Substitutions in a minibinder against an LLM class flavin-dependent oxidoreductase

Target, from Nocardiopsaceae bacterium YIM 96095: MFRMASPDETLRRVDGVRERAGSRVDALEFNVLLQAVLVTDDAEAKAAELATVFAHTGLDTARRVLDSPYVLVGTAEENARKLLANRERYGFGYVTTHGPGRDALAEVIPHARRLAEES

Starting binder, 90 residues: MEFEVEYYFVKSDNELFLYFIFDFPKFRIVIQIDSDDFNEKQLKVLDKAFSGEDMDPKGIKELKKFQKEINKEFLKLVKKIEKELEKENS

Modelled complex:
Amino acid sequence: MFRMASPDETLRRVDGVRERAGSRVDALEFNVLLQAVLVTDDAEAKAAELATVFAHTGLDTARRVLDSPYVLVGTAEENARKLLANRERYGFGYVTTHGPGRDALAEVIPHARRLAEES
Amino acid sequence: MEFEVEYYFVKSDNELFLYFIFDFPKFRIVIQIDSDDFNEKQLKVLDKAFSGEDMDPKGIKELKKFQKEINKEFLKLVKKIEKELEKENS
């Protein structure tokens, strides 16, 4: 099991690549593999549960889970807004999840599409 | 306004993956289904198909059956997305 980079570490890594890209920075898309996708009305409670599961990766509090660019937990719309925010902040336009997350992600996709089209 | 969908197999480091892909503005969303989700018979026919090995009629039939199952599962997921979109617009 590997350590998940913090938001600051993630941003530092992508900003380093952006700097080296020079004039091509606007064409960059970055890939993220989501470690969990959960749709819930109580993001805080579920994130606390996930913190016990992900503690060894560095995500050992509910806040760290909720702030992680590698986890979506919240309502479908909250998760879609986080996808958009993460695309803006980190360039994560190529988003991968494993099969168990597919039903949750299917709920998120319509909201993400709508928000992407509105921005 | 396009919502493009597709699926395909990828082999990497001797492991097979099935990707369901959903493209829309600003995003490519990929659902990666690992080989753990396939039984041994399915893995065997996929390995032969991917390697380009000749298959007898029984192997071809099994591959077609598996392809139909995958297509059905993919369309089920697409329909779920369409249903959620209708809920959002209501």

The site is an exposed target strand, Y94 to H98, and the helices beside it. Binder strand 3 pairs with that strand through the backbones of R28, V30 and Q32, while binder helix 2 lies along target R102 to R114. All structures and outcomes here are computed predictions, and none comes from an assay. Substitutions are always in the binder, and each variant is compared with its parent, the best design up to that point.

Q32E leaves computed binding about the same. This strand 3 position keeps its backbone hydrogen bonds to target T97 and G99, which a glutamate can make just as well. Binder D34 loses its hydrogen bond to target H98 at no evident cost. The parent stays.

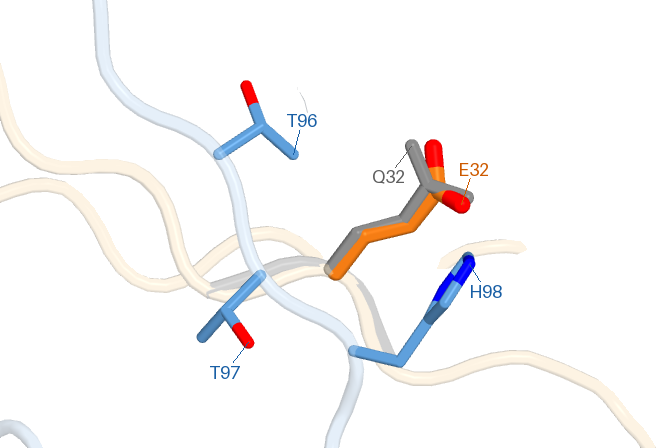
Q32E beside target T96, T97 and H98, with the old side chain gray, the new one orange and target residues blue. Dashes in these pictures mark polar contacts in a single prediction; only those that persist from model to model count as bonds in the text.

F24M, Q32V, E84D and E88R together make little difference to predicted binding and are not kept. M24 in strand 2 loses target I109, while V32 preserves the pairing and adds contact with target T96. In helix 2, D84 escapes the like charge of target E107, but R88 turns a salt bridge with target R114 into a meeting of positive charges. Gains and losses may cancel.

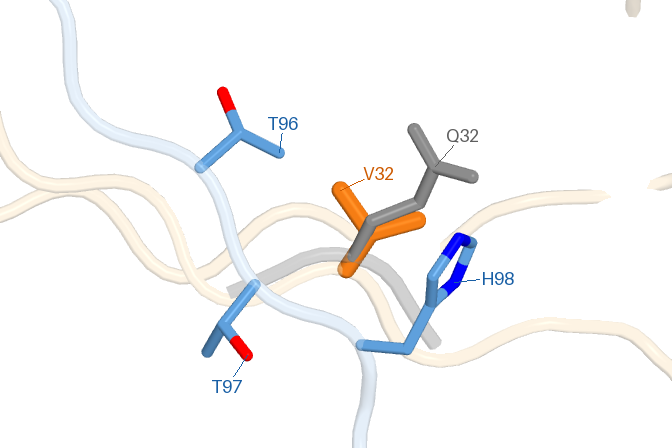
Q32V with target T96, T97 and H98.

With P25A, I31T and D34E, computed binding goes down. In the parent, loop residue P25 grazes target A116, I31 in strand 3 rests against target R102, and loop residue D34 hydrogen-bonds to target H98. The variant cannot be placed reliably, so the loss of hydrophobic bulk at 31 is only one possible cause.

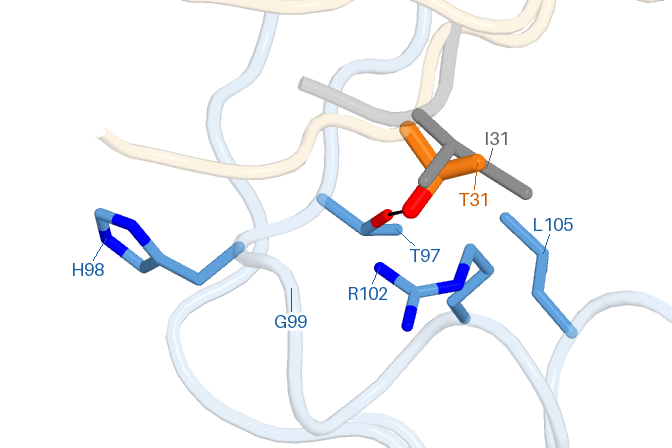
I31T near target T97, R102 and L105.

V30P is predicted to bind far worse. V30 sits mid-strand, touching target Y94 and T96 and making backbone hydrogen bonds with V95 and T97. Proline has no amide hydrogen to donate and fits poorly in a strand, so it probably breaks the pairing. No dependable bound structure emerges.

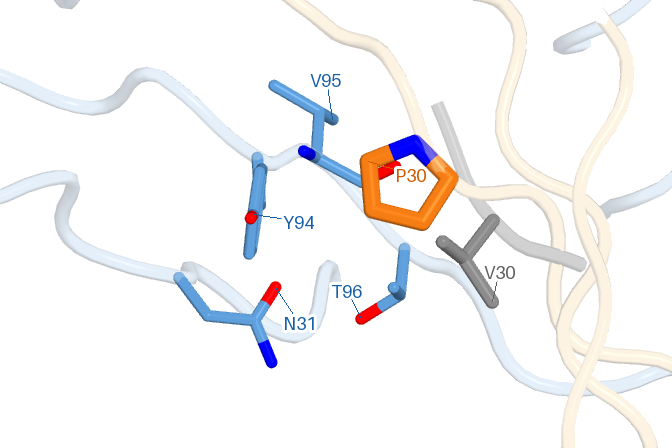
V30P opposite target Y94, V95 and T96.

Combining F22Q, F27G, I81W and N89W sends computed binding sharply down and leaves the binder's placement uncertain. Glycine removes the strand 3 ring that lies among target L83, L84, R87, G93 and V95. F22 in strand 2 and I81 in helix 2 both meet target I109 in the parent, whereas N89 has no lasting contact. Disrupted hydrophobic packing is plausible, but no single substitution can be blamed.

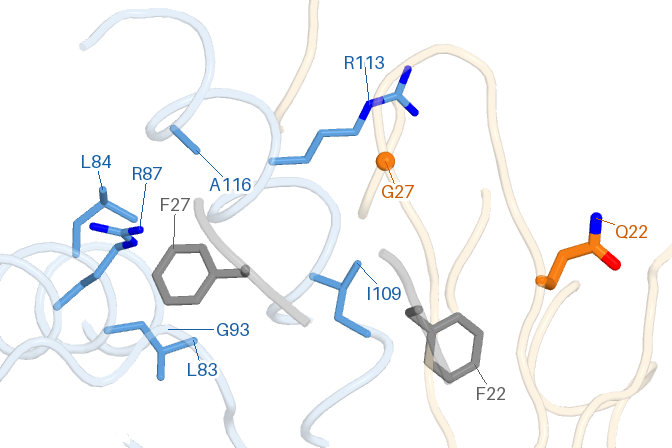
F27G and F22Q overlaid on the parent's pose, with target L83, L84, R87 and I109.

The variant with F24M, R28P, V30L and I31L is predicted to bind much worse, and its complex is unreliable. In the parent, R28 pairs with the backbone of target G93 and V95. Another proline in the pairing strand is the likeliest cause, though the other substitutions could disturb contacts with target Y94, R102 and I109.

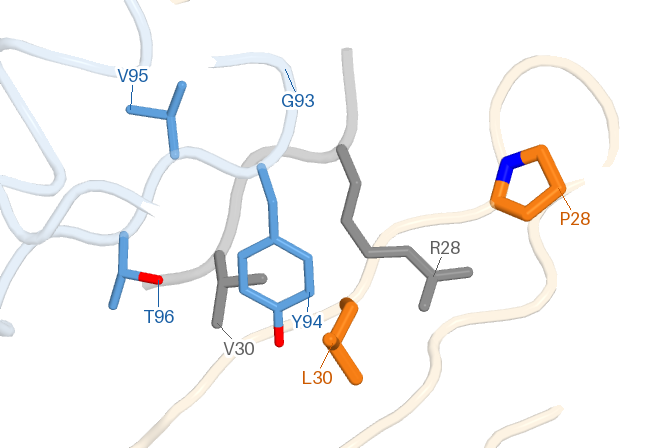
V30L and R28P overlaid on the parent's pose, beside target G93 to T96.

After F22L, computed binding is essentially unchanged. The smaller strand 2 side chain hardly reaches target I109. Binder F27 shifts from target L83, L84 and R87 toward A112 and R113, and binder E2 gains a salt bridge with R113, perhaps in compensation. The starting design remains the parent.

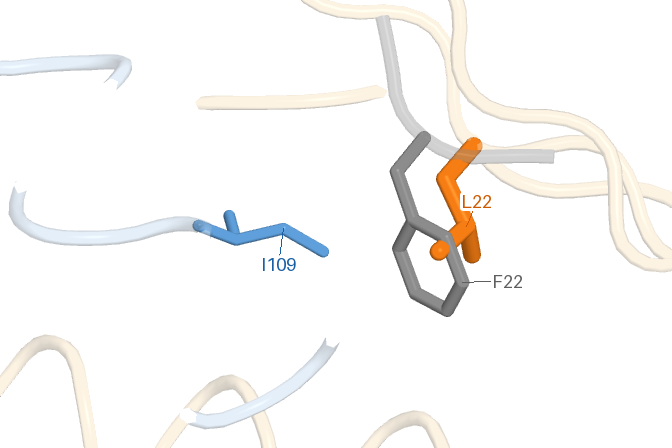
F22L next to target I109.

S35A, D37E and L85I together are predicted to boost binding. Loop residue 37, now a methylene longer, forms a salt bridge with target R102 where aspartate has no stable partner. I85 in helix 2 keeps target P110 and adds R113, while position 35 stays out of regular contact. The salt bridge is an appealing explanation, but its effect is not isolated. This variant becomes the parent.

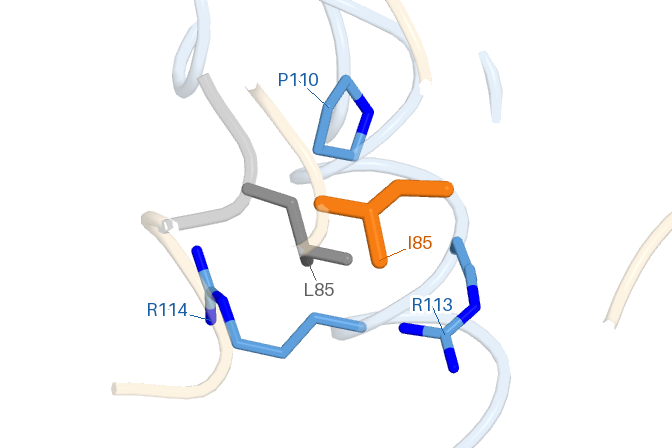
L85I with target P110, R113 and R114.

With E37D, G52S and I85L, the design is predicted to bind worse. D37 only brushes target G99 and P100, and target R102 loses its salt bridges to binder positions 37 and 73 as well as its contact with binder L77. L85 trades target R113 for H111, and loop position 52 has no steady contact either way. The reversal suggests that E37, I85 or both matter.

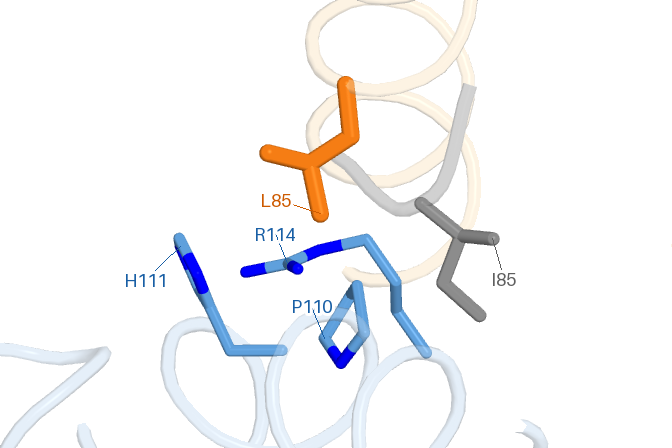
I85L near target P110, H111 and R114, with the parent overlaid on the variant's pose.

E88L makes computed binding go up by a large margin. In the parent, this helix 2 glutamate hydrogen-bonds to target H111 and forms a salt bridge with R114. Leucine gives up both bonds and lies against the rings of P110 and H111, suggesting that this patch prefers a nonpolar cover. Binder F3 and F22 also regain contact with target I109. L88 is carried forward.

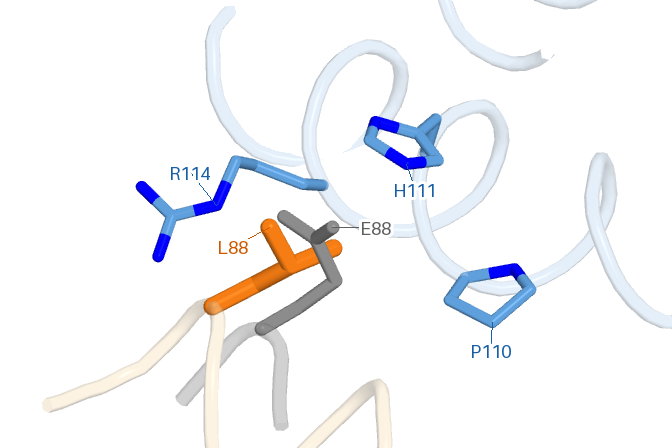
E88L beside target P110, H111 and R114.

I31V has no appreciable effect on predicted binding. Valine still touches target R102, so isoleucine's extra carbon seems dispensable. Binder K80 gains a salt bridge with target E107, while binder I33 loses contact with R102. The parent is retained.

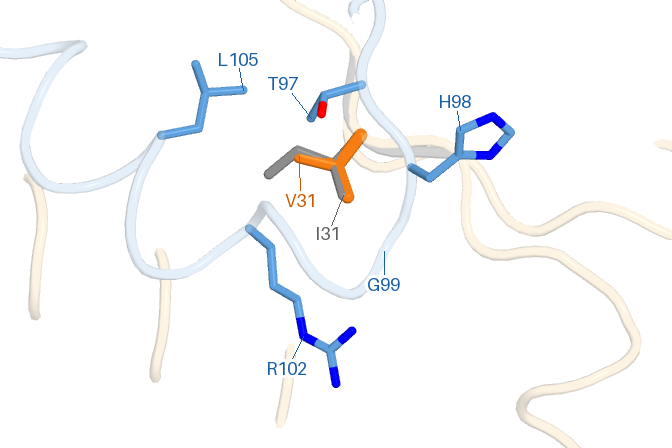
I31V with target T97, R102 and L105.

I29F is predicted to bind better. The strand 3 side chain keeps target V95, L105 and I109 and now reaches L83, probably filling the hydrophobic space between the target's strand and helices more completely. The gain comes even though binder F3 and F22 let go of I109. F29 joins the parent.

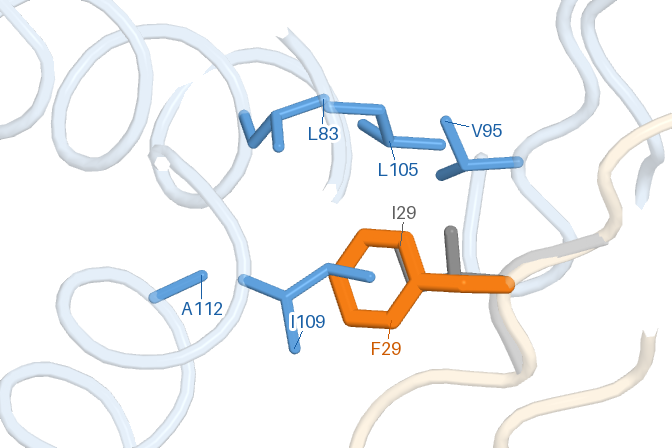
I29F among target L83, V95, L105 and I109.

When F27W, R28K, V30S and I31V are made together, computed binding goes up. W27 retains the phenylalanine's contacts, extends to target A112 and A116, and hydrogen-bonds to the A112 backbone. S30 adds hydrogen bonds to target Y94 and T96, whose hydroxyls suit a small polar neighbor. K28 behaves much like arginine, V31 adds target T97, and the strand pairing holds, although binder F29 loses target L83. Credit belongs to the set, which defines the new parent.

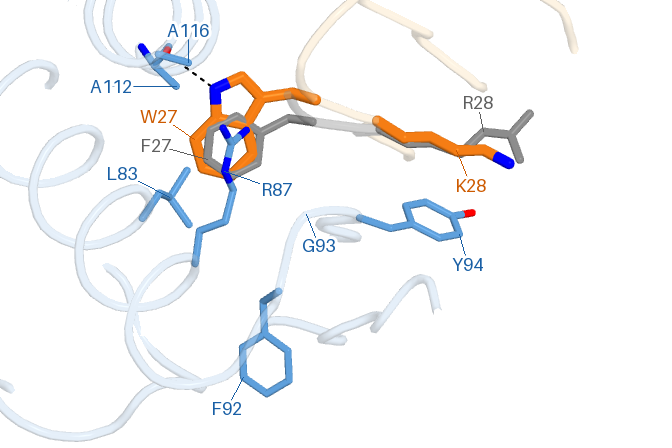
F27W and R28K with target L83, R87, Y94, A112 and A116.

E84L leaves computed binding roughly level and is not adopted. Leucine removes a negative charge from beside target E107 but loses contact with P110. Either the effects offset each other or the repulsion costs little.

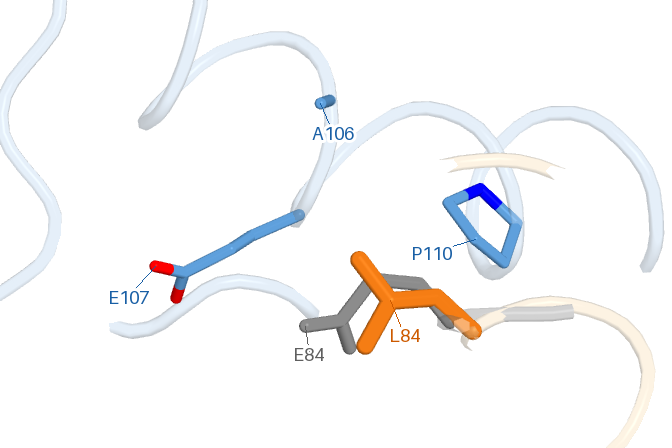
E84L near target A106, E107 and P110.

S30A, E73P, E84Q and I85T are predicted to diminish binding greatly. A30 keeps the backbone pairing but loses the hydrogen bonds to target Y94 and T96. P73 removes a salt bridge with target R102 and may distort helix 2. Q84 and T85 keep their neighbors, so positions 30 and 73 are the more obvious suspects, though a polar residue at 85 could also contribute.

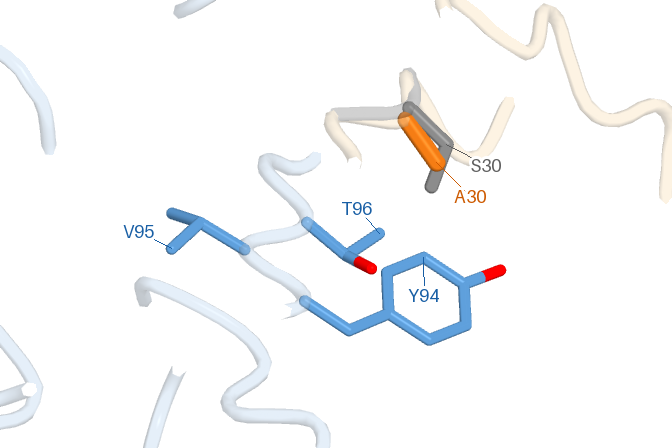
S30A opposite target Y94, V95 and T96.

With W27R, F29G and V31I, computed binding falls steeply, and no trustworthy bound arrangement is found. Arginine brings charge to the largely nonpolar site that tryptophan occupies, and glycine removes the ring facing target V95, L105 and I109. Since isoleucine and valine look interchangeable at 31 in an earlier variant, the lost aromatics probably explain the drop.

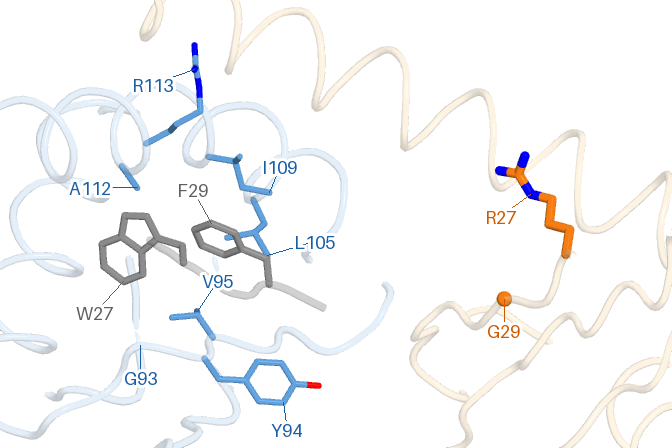
W27R and F29G overlaid on the parent's pose, with target V95, L105, I109 and A112.

The variant carrying E37D, L77F and I85M is predicted to bind worse. In helix 2, F77 adds contact with target A106 and M85 with target R113. However, D37 no longer reaches target R102, and binder E73 loses its salt bridge there too. This echoes the earlier E37D variant, though neither tests that substitution alone.

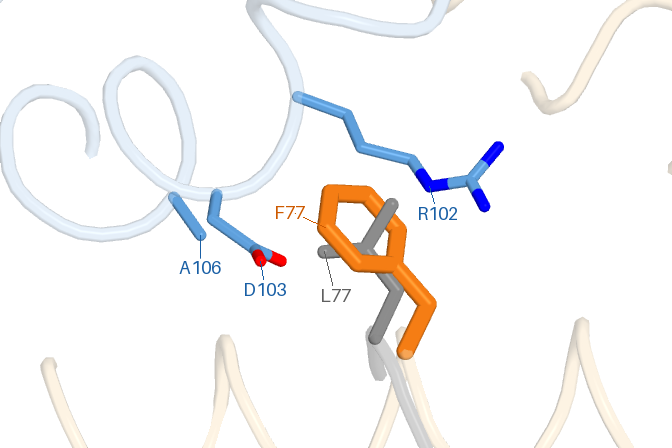
L77F beside target R102, D103 and A106.

The best design overall carries F27W, R28K, I29F, V30S, I31V, S35A, D37E, L85I and E88L. It is predicted to bind far better than the start, with a confidently modelled interface.

Final sequence: MEFEVEYYFVKSDNELFLYFIFDFPKWKFSVQIDADEFNEKQLKVLDKAFSGEDMDPKGIKELKKFQKEINKEFLKLVKKIEKEIEKLNS

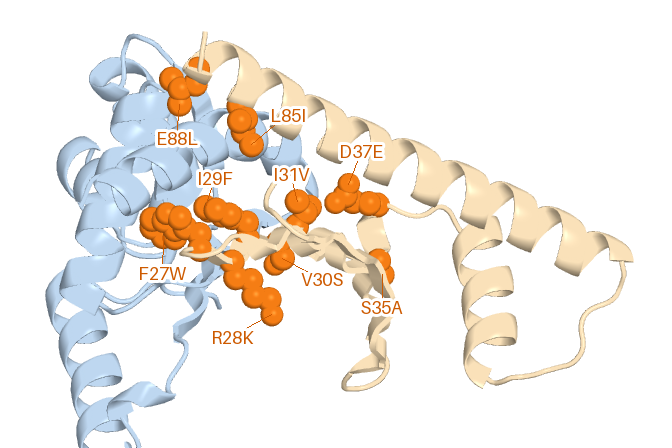
The final complex, with the target pale blue, the binder pale orange and side chains that differ from the start as orange spheres.

Against this target, the predictions favor an unbroken strand in which binder positions 28, 30 and 32 pair with the backbone of target G93 to G99. Those side chains can vary, and serine at 30 complements target Y94 and T96. Between them, the favored residues are large aromatics at 27 and 29, facing the hydrophobic surface around target V95, and valine or isoleucine at 31.

Along the target helix, the predictions favor glutamates at binder 37 and 73 for target R102, and nonpolar side chains at 81, 85 and 88. Leucine at 88, against target P110 and H111, gives the largest predicted gain from a single substitution. They argue most clearly against proline in the pairing strand. On the evidence of combined substitutions, they also disfavor proline at 73, shortening E37 to aspartate, and stripping the aromatic rings from 27 and 29.